# Fitting a minibinder to the surface of SutR

The target is SutR, an HTH-type transcriptional regulator from Burkholderia: MRIGQRIRRLRREAKKTLLEVATEAKLSVGFLSQVERHLTGISLSSLVNVAKALDVPLSALIDQPRQAQPDSHEGRRKPYALDARSQWYERLSTTFDGSQINALKVQMMEGYRSEWVAHGGDEFVYVLAGRICYTVGKKDYPLSPGDSLHFDARKRHRVANVGDGPAEVIAVGTLPLFDDRGAGFVSATMDLRKPAPVARATPAEPRAGRRGPAPTRAERDRDAGPAGKEKKAAAKPRASAGKRPAAAKPARKKKS

The starting design is an 88-residue minibinder: SDDERWRAEARALLAAIGNGQIDPDLEDQIVELLRSIADDPDHSDELLERFAQALVDAARRAGDDDDARDRVDRLVDRVIDVVPDLFR

This is the structural model for those sequences.
Amino acid sequence: MRIGQRIRRLRREAKKTLLEVATEAKLSVGFLSQVERHLTGISLSSLVNVAKALDVPLSALIDQPRQAQPDSHEGRRKPYALDARSQWYERLSTTFDGSQINALKVQMMEGYRSEWVAHGGDEFVYVLAGRICYTVGKKDYPLSPGDSLHFDARKRHRVANVGDGPAEVIAVGTLPLFDDRGAGFVSATMDLRKPAPVARATPAEPRAGRRGPAPTRAERDRDAGPAGKEKKAAAKPRASAGKRPAAAKPARKKKS
Amino acid sequence: SDDERWRAEARALLAAIGNGQIDPDLEDQIVELLRSIADDPDHSDELLERFAQALVDAARRAGDDDDARDRVDRLVDRVIDVVPDLFR
């Protein structure tokens, strides 16, 4: 079941209209409509807001990799996507009682532009490859490999890949993104709202034909705002900088 | 004159939304009126904002009524197709 269908089903089970969920999730109603109809992808932060508006755990909407160990290793992480045309995630952090940090490695596909989002906590971003532009409130922050940004995520913000090719960042924040406590817990609320399990945990073949089209008639001045600094070519991989004398190729060697 | 025609028609349609009487003919009239207002370069945003608020209020009133929620959702989808920034 695609994520838009699951959002719509859970929304109807919660007895909420599109307007109510969009308002509570701090999303434009046009954007949420397009997500439900599979016309655009949704960021993980916006999906957390949608889950909260539906009064369900995030695990009711997506199946994320669990991480019981404190460490994670390049080439051993399971990448996942909410929409393979938009962003790919790799989980970097575990959870434990009292943990406050949630960290992801995020790959943003060429041409990606997020919706506007606002959520609790703060966010720190460090660019590994490519060129992106964050807009926080009314100010643009173009970022290149090695640059960082730390901001109050309660302010409206969005991000765009303005380079040629994919961009990669480490995103660290205090917004709860993970729940490793497992499926053994079942509450009366969860029983009433329990979704069907998602069968796949790896990306399906990407559907390339829809990249870049904002839904043609769904252009909203505020949502499509002129924050769209276009992508720039990735400047240099950050990860190759510190250790090996010659990471010449993107194929990288390391383990992919 | 067009402003006066819009205001009289808008008053009737806003009242019908408030009474929960949203049928296919009413939906068509609302969509056409909002498109006409939005397409006029001299329009006031006041009427568009009133319709946006009326739809927000209708969504809240729908509550547990599945049919009312479906009617509001369908109308909202149609109006954002013609006035994409109606709800900001």

The site on SutR mixes charged and nonpolar surface. Helical residues Arg8, Arg11 and Arg12 lead into a loop of Lys15, Lys16 and Thr17, followed by Leu18, Leu19 and Glu20. Val29, Gly30, Ser33, Glu36 and Arg37 complete the patch, which the binder meets mainly with its fourth helix.

All structures and binding effects here are model predictions, and experiments might show otherwise. Each mutant makes one replacement in the working design, the best sequence so far, and is compared with it.

## The edge of helix 3

The first mutant puts lysine in place of Arg60, and predicted binding holds steady. The arginine only grazes the target's Glu20, while lysine finds no lasting partner and the binder shifts its pose. That marginal contact seems to matter little, and Arg60 stays.

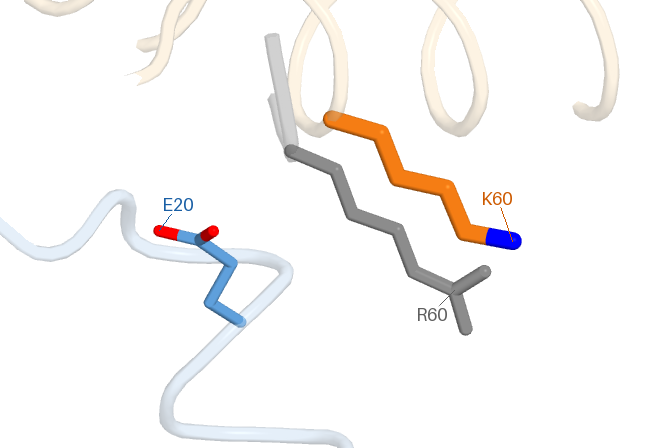
Lysine in place of Arg60 near the target's Glu20, with the old side chain gray, the new one orange and target residues blue. Each close-up shows one of several predicted models, with close polar atoms joined by dashes; the text follows the consensus of the predictions, so the two can differ.

## Along helix 4

With valine in place of Ile80, modelled binding improves greatly over the working design. Isoleucine rests against the target's Val29, whereas valine, one carbon smaller, settles against Gly30. Glycine has no side chain, so a compact partner may let the helix sit more snugly against the target's backbone. Val80 is carried forward.

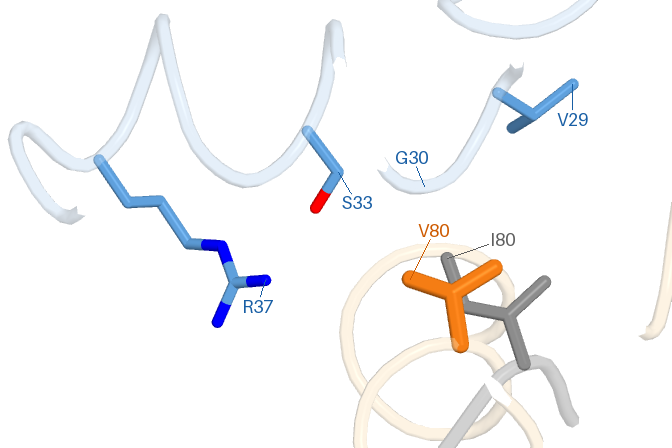
Valine in place of Ile80, with the target's Val29, Gly30, Ser33 and Arg37.

Tyrosine in place of Asp77 likely makes a better binder. Aspartate forms a salt bridge with the target's Arg8 and a hydrogen bond with Ser33. Tyrosine trades these for hydrogen bonds to Arg11 and Glu36, and lies against Leu18, Ser33 and Arg37. A broad ring with a polar tip appears to suit this mixed surface, and Tyr77 joins the working design.

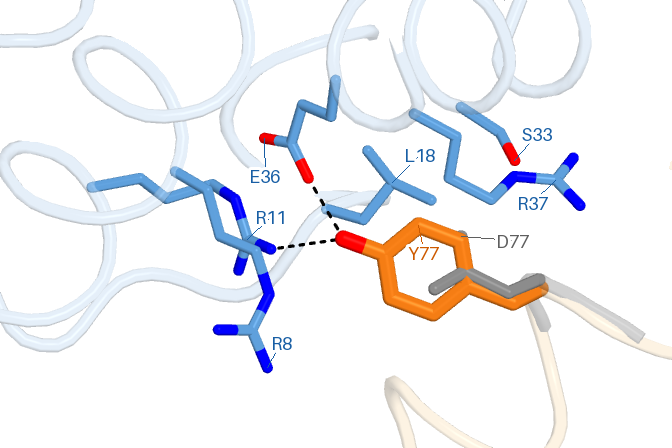
Tyrosine in place of Asp77, with the target's Arg8, Arg11, Leu18, Ser33, Glu36 and Arg37.

The mutant with aspartate in place of Arg69 is expected to bind far less avidly. Arginine stretches along the target's Lys15, Lys16 and Thr17, despite the like charge on Lys15. Aspartate looks complementary on paper, yet yields no reliable pose. The long side chain's packing may outweigh charge matching, and Arg69 remains.

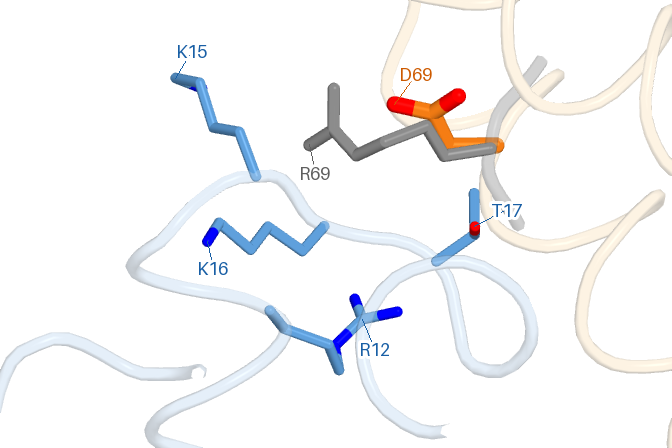
Aspartate in place of Arg69, overlaid on the earlier pose, with the target's Arg12, Lys15, Lys16 and Thr17.

Methionine in place of Arg69 worsens predicted binding. It keeps the contact with the target's Thr17 but exchanges Lys15 and Lys16 for Arg12, and the binder moves. The binder's Asp66 switches its salt bridge from Lys15 to Arg12, its Asp70 gains one with Arg8, and its Asp73 loses hold of Thr17 and the Leu18 backbone. Arginine may therefore help align its neighbours, and it is kept.

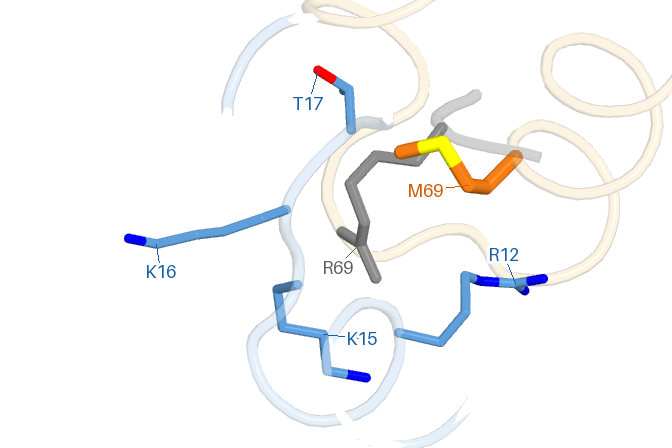
Methionine in place of Arg69, with the target's Arg12, Lys15, Lys16 and Thr17.

With arginine in place of Tyr77, binding drops, according to the model. Arginine still touches the target's Leu18 and Arg37, but loses the Ser33 contact and the hydrogen bonds to Arg11 and Glu36. It also brings positive charge close to Arg37, probably adding to the cost. Tyr77 stays.

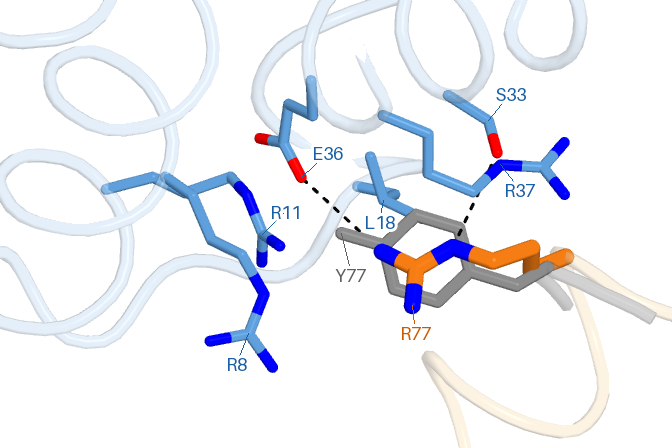
Arginine in place of Tyr77, with the target's Arg8, Arg11, Leu18, Ser33, Glu36 and Arg37.

## Where helix 3 meets the target's Thr17

Serine in place of Ala59 improves computed binding relative to the working design. Alanine simply touches the target's Thr17. Serine preserves that contact, adds a hydrogen bond to the threonine and also meets Leu19. Its hydroxyl seems to supply a polar partner with very little extra bulk. Ser59 is adopted.

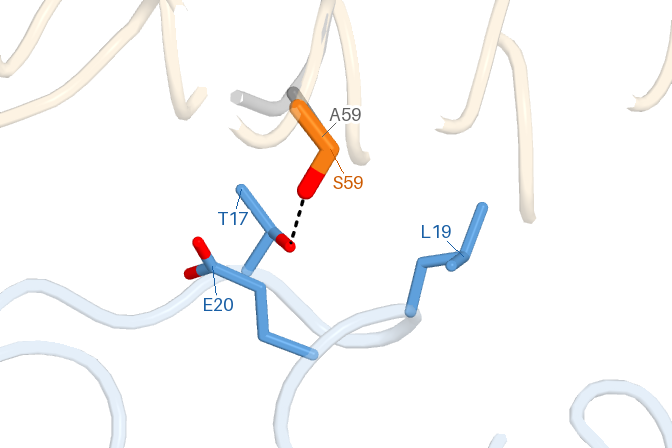
Serine in place of Ala59, with the target's Thr17, Leu19 and Glu20.

Lysine in place of Ser59 likely makes a far poorer binder. Where serine nestles against the target's Thr17 and Leu19, the lysine mutant cannot be placed with confidence. A long, charged side chain may simply not fit, so Ser59 remains.

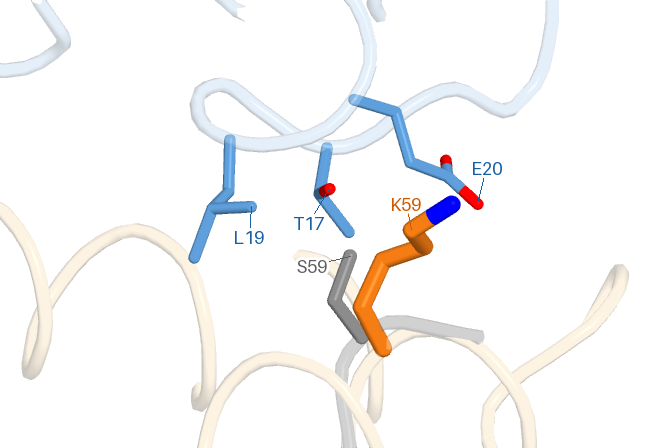
Lysine in place of Ser59, overlaid on the earlier pose, with the target's Thr17, Leu19 and Glu20.

## Helices 3 and 4 and the loop between them

The mutant with leucine in place of Val80 is predicted to bind less avidly. Both side chains touch the target's Val29 and Gly30, so the contacts alone do not explain the difference. Since isoleucine also trails valine, smaller size is a plausible advantage. Val80 stays.

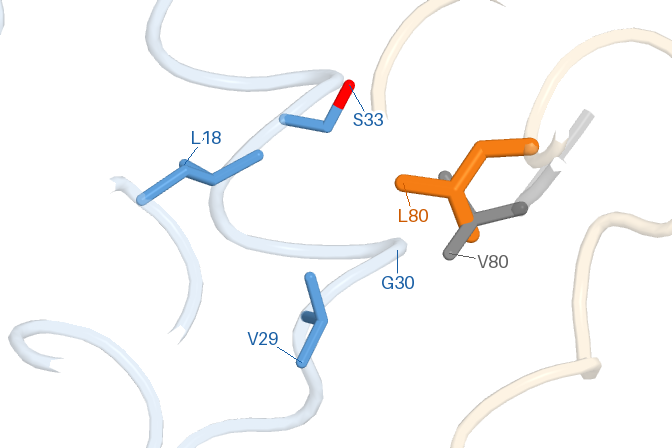
Leucine in place of Val80, with the target's Leu18, Val29, Gly30 and Ser33.

In the binder's loop, glutamine in place of Gly63 worsens modelled binding. Glycine only brushes the target's Lys15, while glutamine forms a hydrogen bond with Glu20. The added bond does not account for the decline, but perhaps the loop needs glycine's backbone freedom. Gly63 is retained.

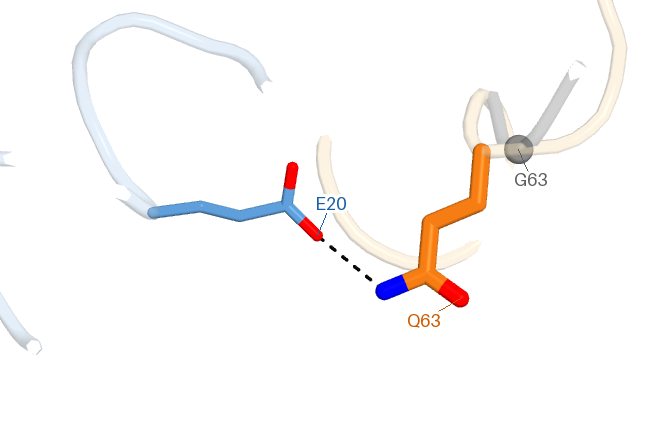
Glutamine in place of Gly63, with the target's Glu20.

Back on helix 3, arginine in place of Ser59 makes predicted binding drop sharply. Serine's hydrogen bond to the target's Thr17 is given up, and no dependable pose emerges. As with lysine, bulk, positive charge or both may be responsible. The working design keeps serine.

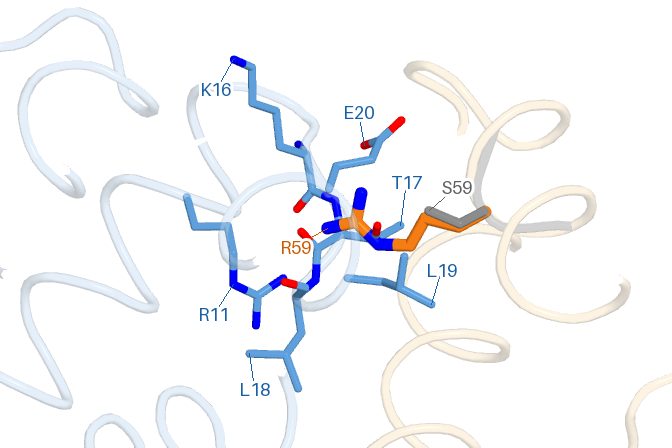
Arginine in place of Ser59, overlaid on the earlier pose, with the target's Arg11 and Lys16 through Glu20.

With leucine in place of Arg69 on helix 4, computed binding deteriorates greatly. Of arginine's partners in the target loop, leucine reaches only Lys15. The binder's Asp73 also slips off Thr17, although its Tyr77 gains a hydrogen bond to Arg8. Both neutral replacements remove the like charge and still fare worse, suggesting that coverage of the loop matters more. Arg69 stays.

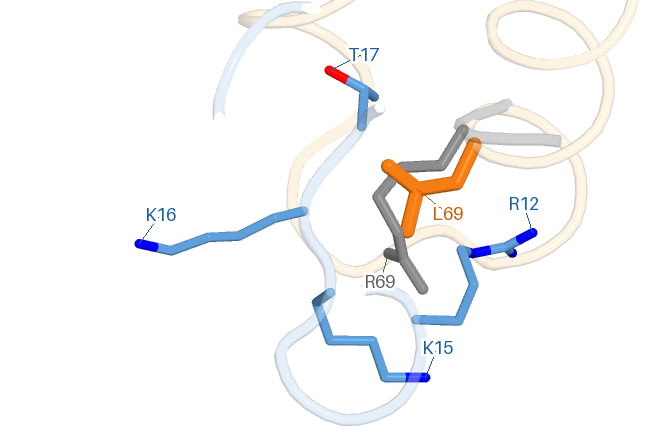
Leucine in place of Arg69, with the target's Arg12, Lys15, Lys16 and Thr17.

Phenylalanine in place of Asp64, in the binder's loop, likely gives a much poorer binder. Aspartate leans on the target's Lys15, but the ring makes no stable contact with the target. The binder's Arg69 also loses Lys15 and Lys16, so the small acidic residue may help hold this edge together. Asp64 is kept.

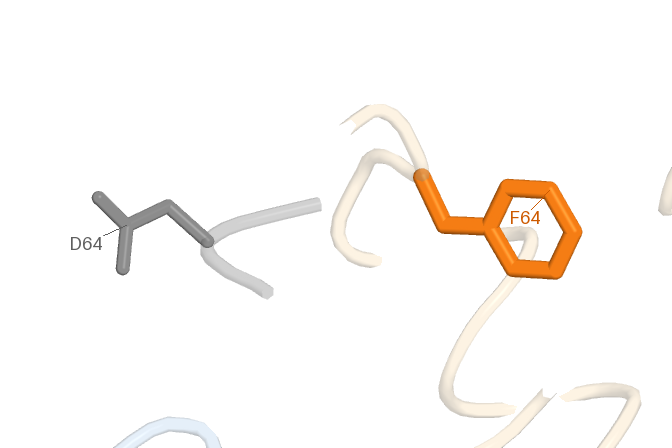
Phenylalanine in place of Asp64, with the old binder overlaid on the new pose and no target residue near enough to draw.

## The middle of helix 4

The mutant with serine in place of Asp73 is expected to bind far less avidly. Aspartate forms a salt bridge with the target's Arg11, touches Thr17 and accepts a hydrogen bond from the Leu18 backbone. The serine mutant has no trustworthy pose, probably because a shorter, neutral side chain cannot do all those jobs. Asp73 remains.

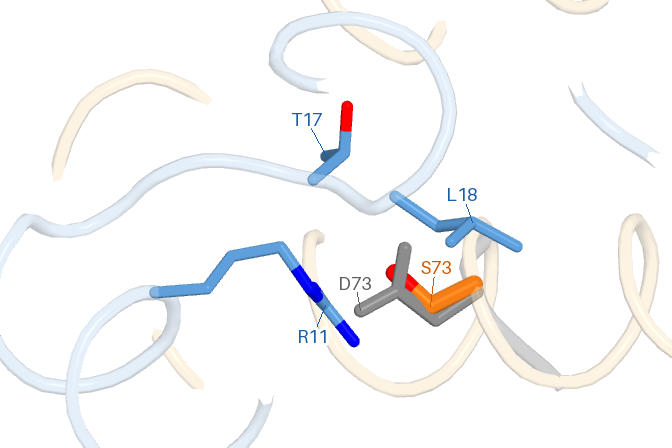
Serine in place of Asp73, overlaid on the earlier pose, with the target's Arg11, Thr17 and Leu18.

Phenylalanine in place of Tyr77 greatly worsens predicted binding. The ring still lies against the target's Leu18, Ser33 and Arg37, but the hydrogen bonds to Arg11 and Glu36 disappear. The two side chains differ only by a hydroxyl, which points to that group as central to tyrosine's advantage. Tyr77 stays.

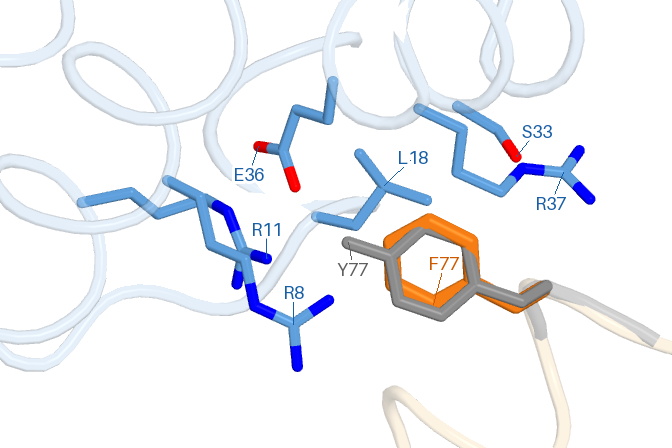
Phenylalanine in place of Tyr77, with the target's Arg8, Arg11, Leu18, Ser33, Glu36 and Arg37.

## The whole interface

The best design combines Ser59, Tyr77 and Val80. Its interface is modelled with confidence, and it is predicted to bind far better than the starting design.

Its sequence is: SDDERWRAEARALLAAIGNGQIDPDLEDQIVELLRSIADDPDHSDELLERFAQALVDASRRAGDDDDARDRVDRLVYRVVDVVPDLFR

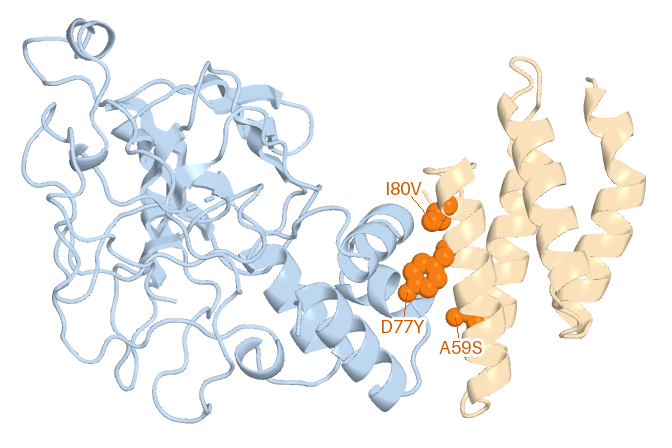
The final complex, with the target pale blue, the binder pale orange and side chains that differ from the start as orange spheres.

Against SutR, the predictions favor a binder whose fourth helix pairs close packing with well-placed polar groups. That means arginine at 69 to span the target's loop, aspartate at 73 to engage its Arg11 and Leu18 backbone, tyrosine at 77 to link its Arg11 and Glu36, and compact valine at 80 against its Val29 and Gly30. Nearby, they favor a small hydrogen-bonding serine at 59, glycine at 63 and aspartate at 64.

The binder's Asp66, Asp70 and Asp81 add salt bridges, and its Val76 and Phe87 add nonpolar contacts, though no mutant tests their importance.

The predictions argue against long, positive side chains at 59, larger nonpolar ones at 80 and extra bulk in the binder's loop. They also discourage giving up the carboxylate at 73 or the hydroxyl at 77, or replacing Arg69 merely because it sits beside a positive charge.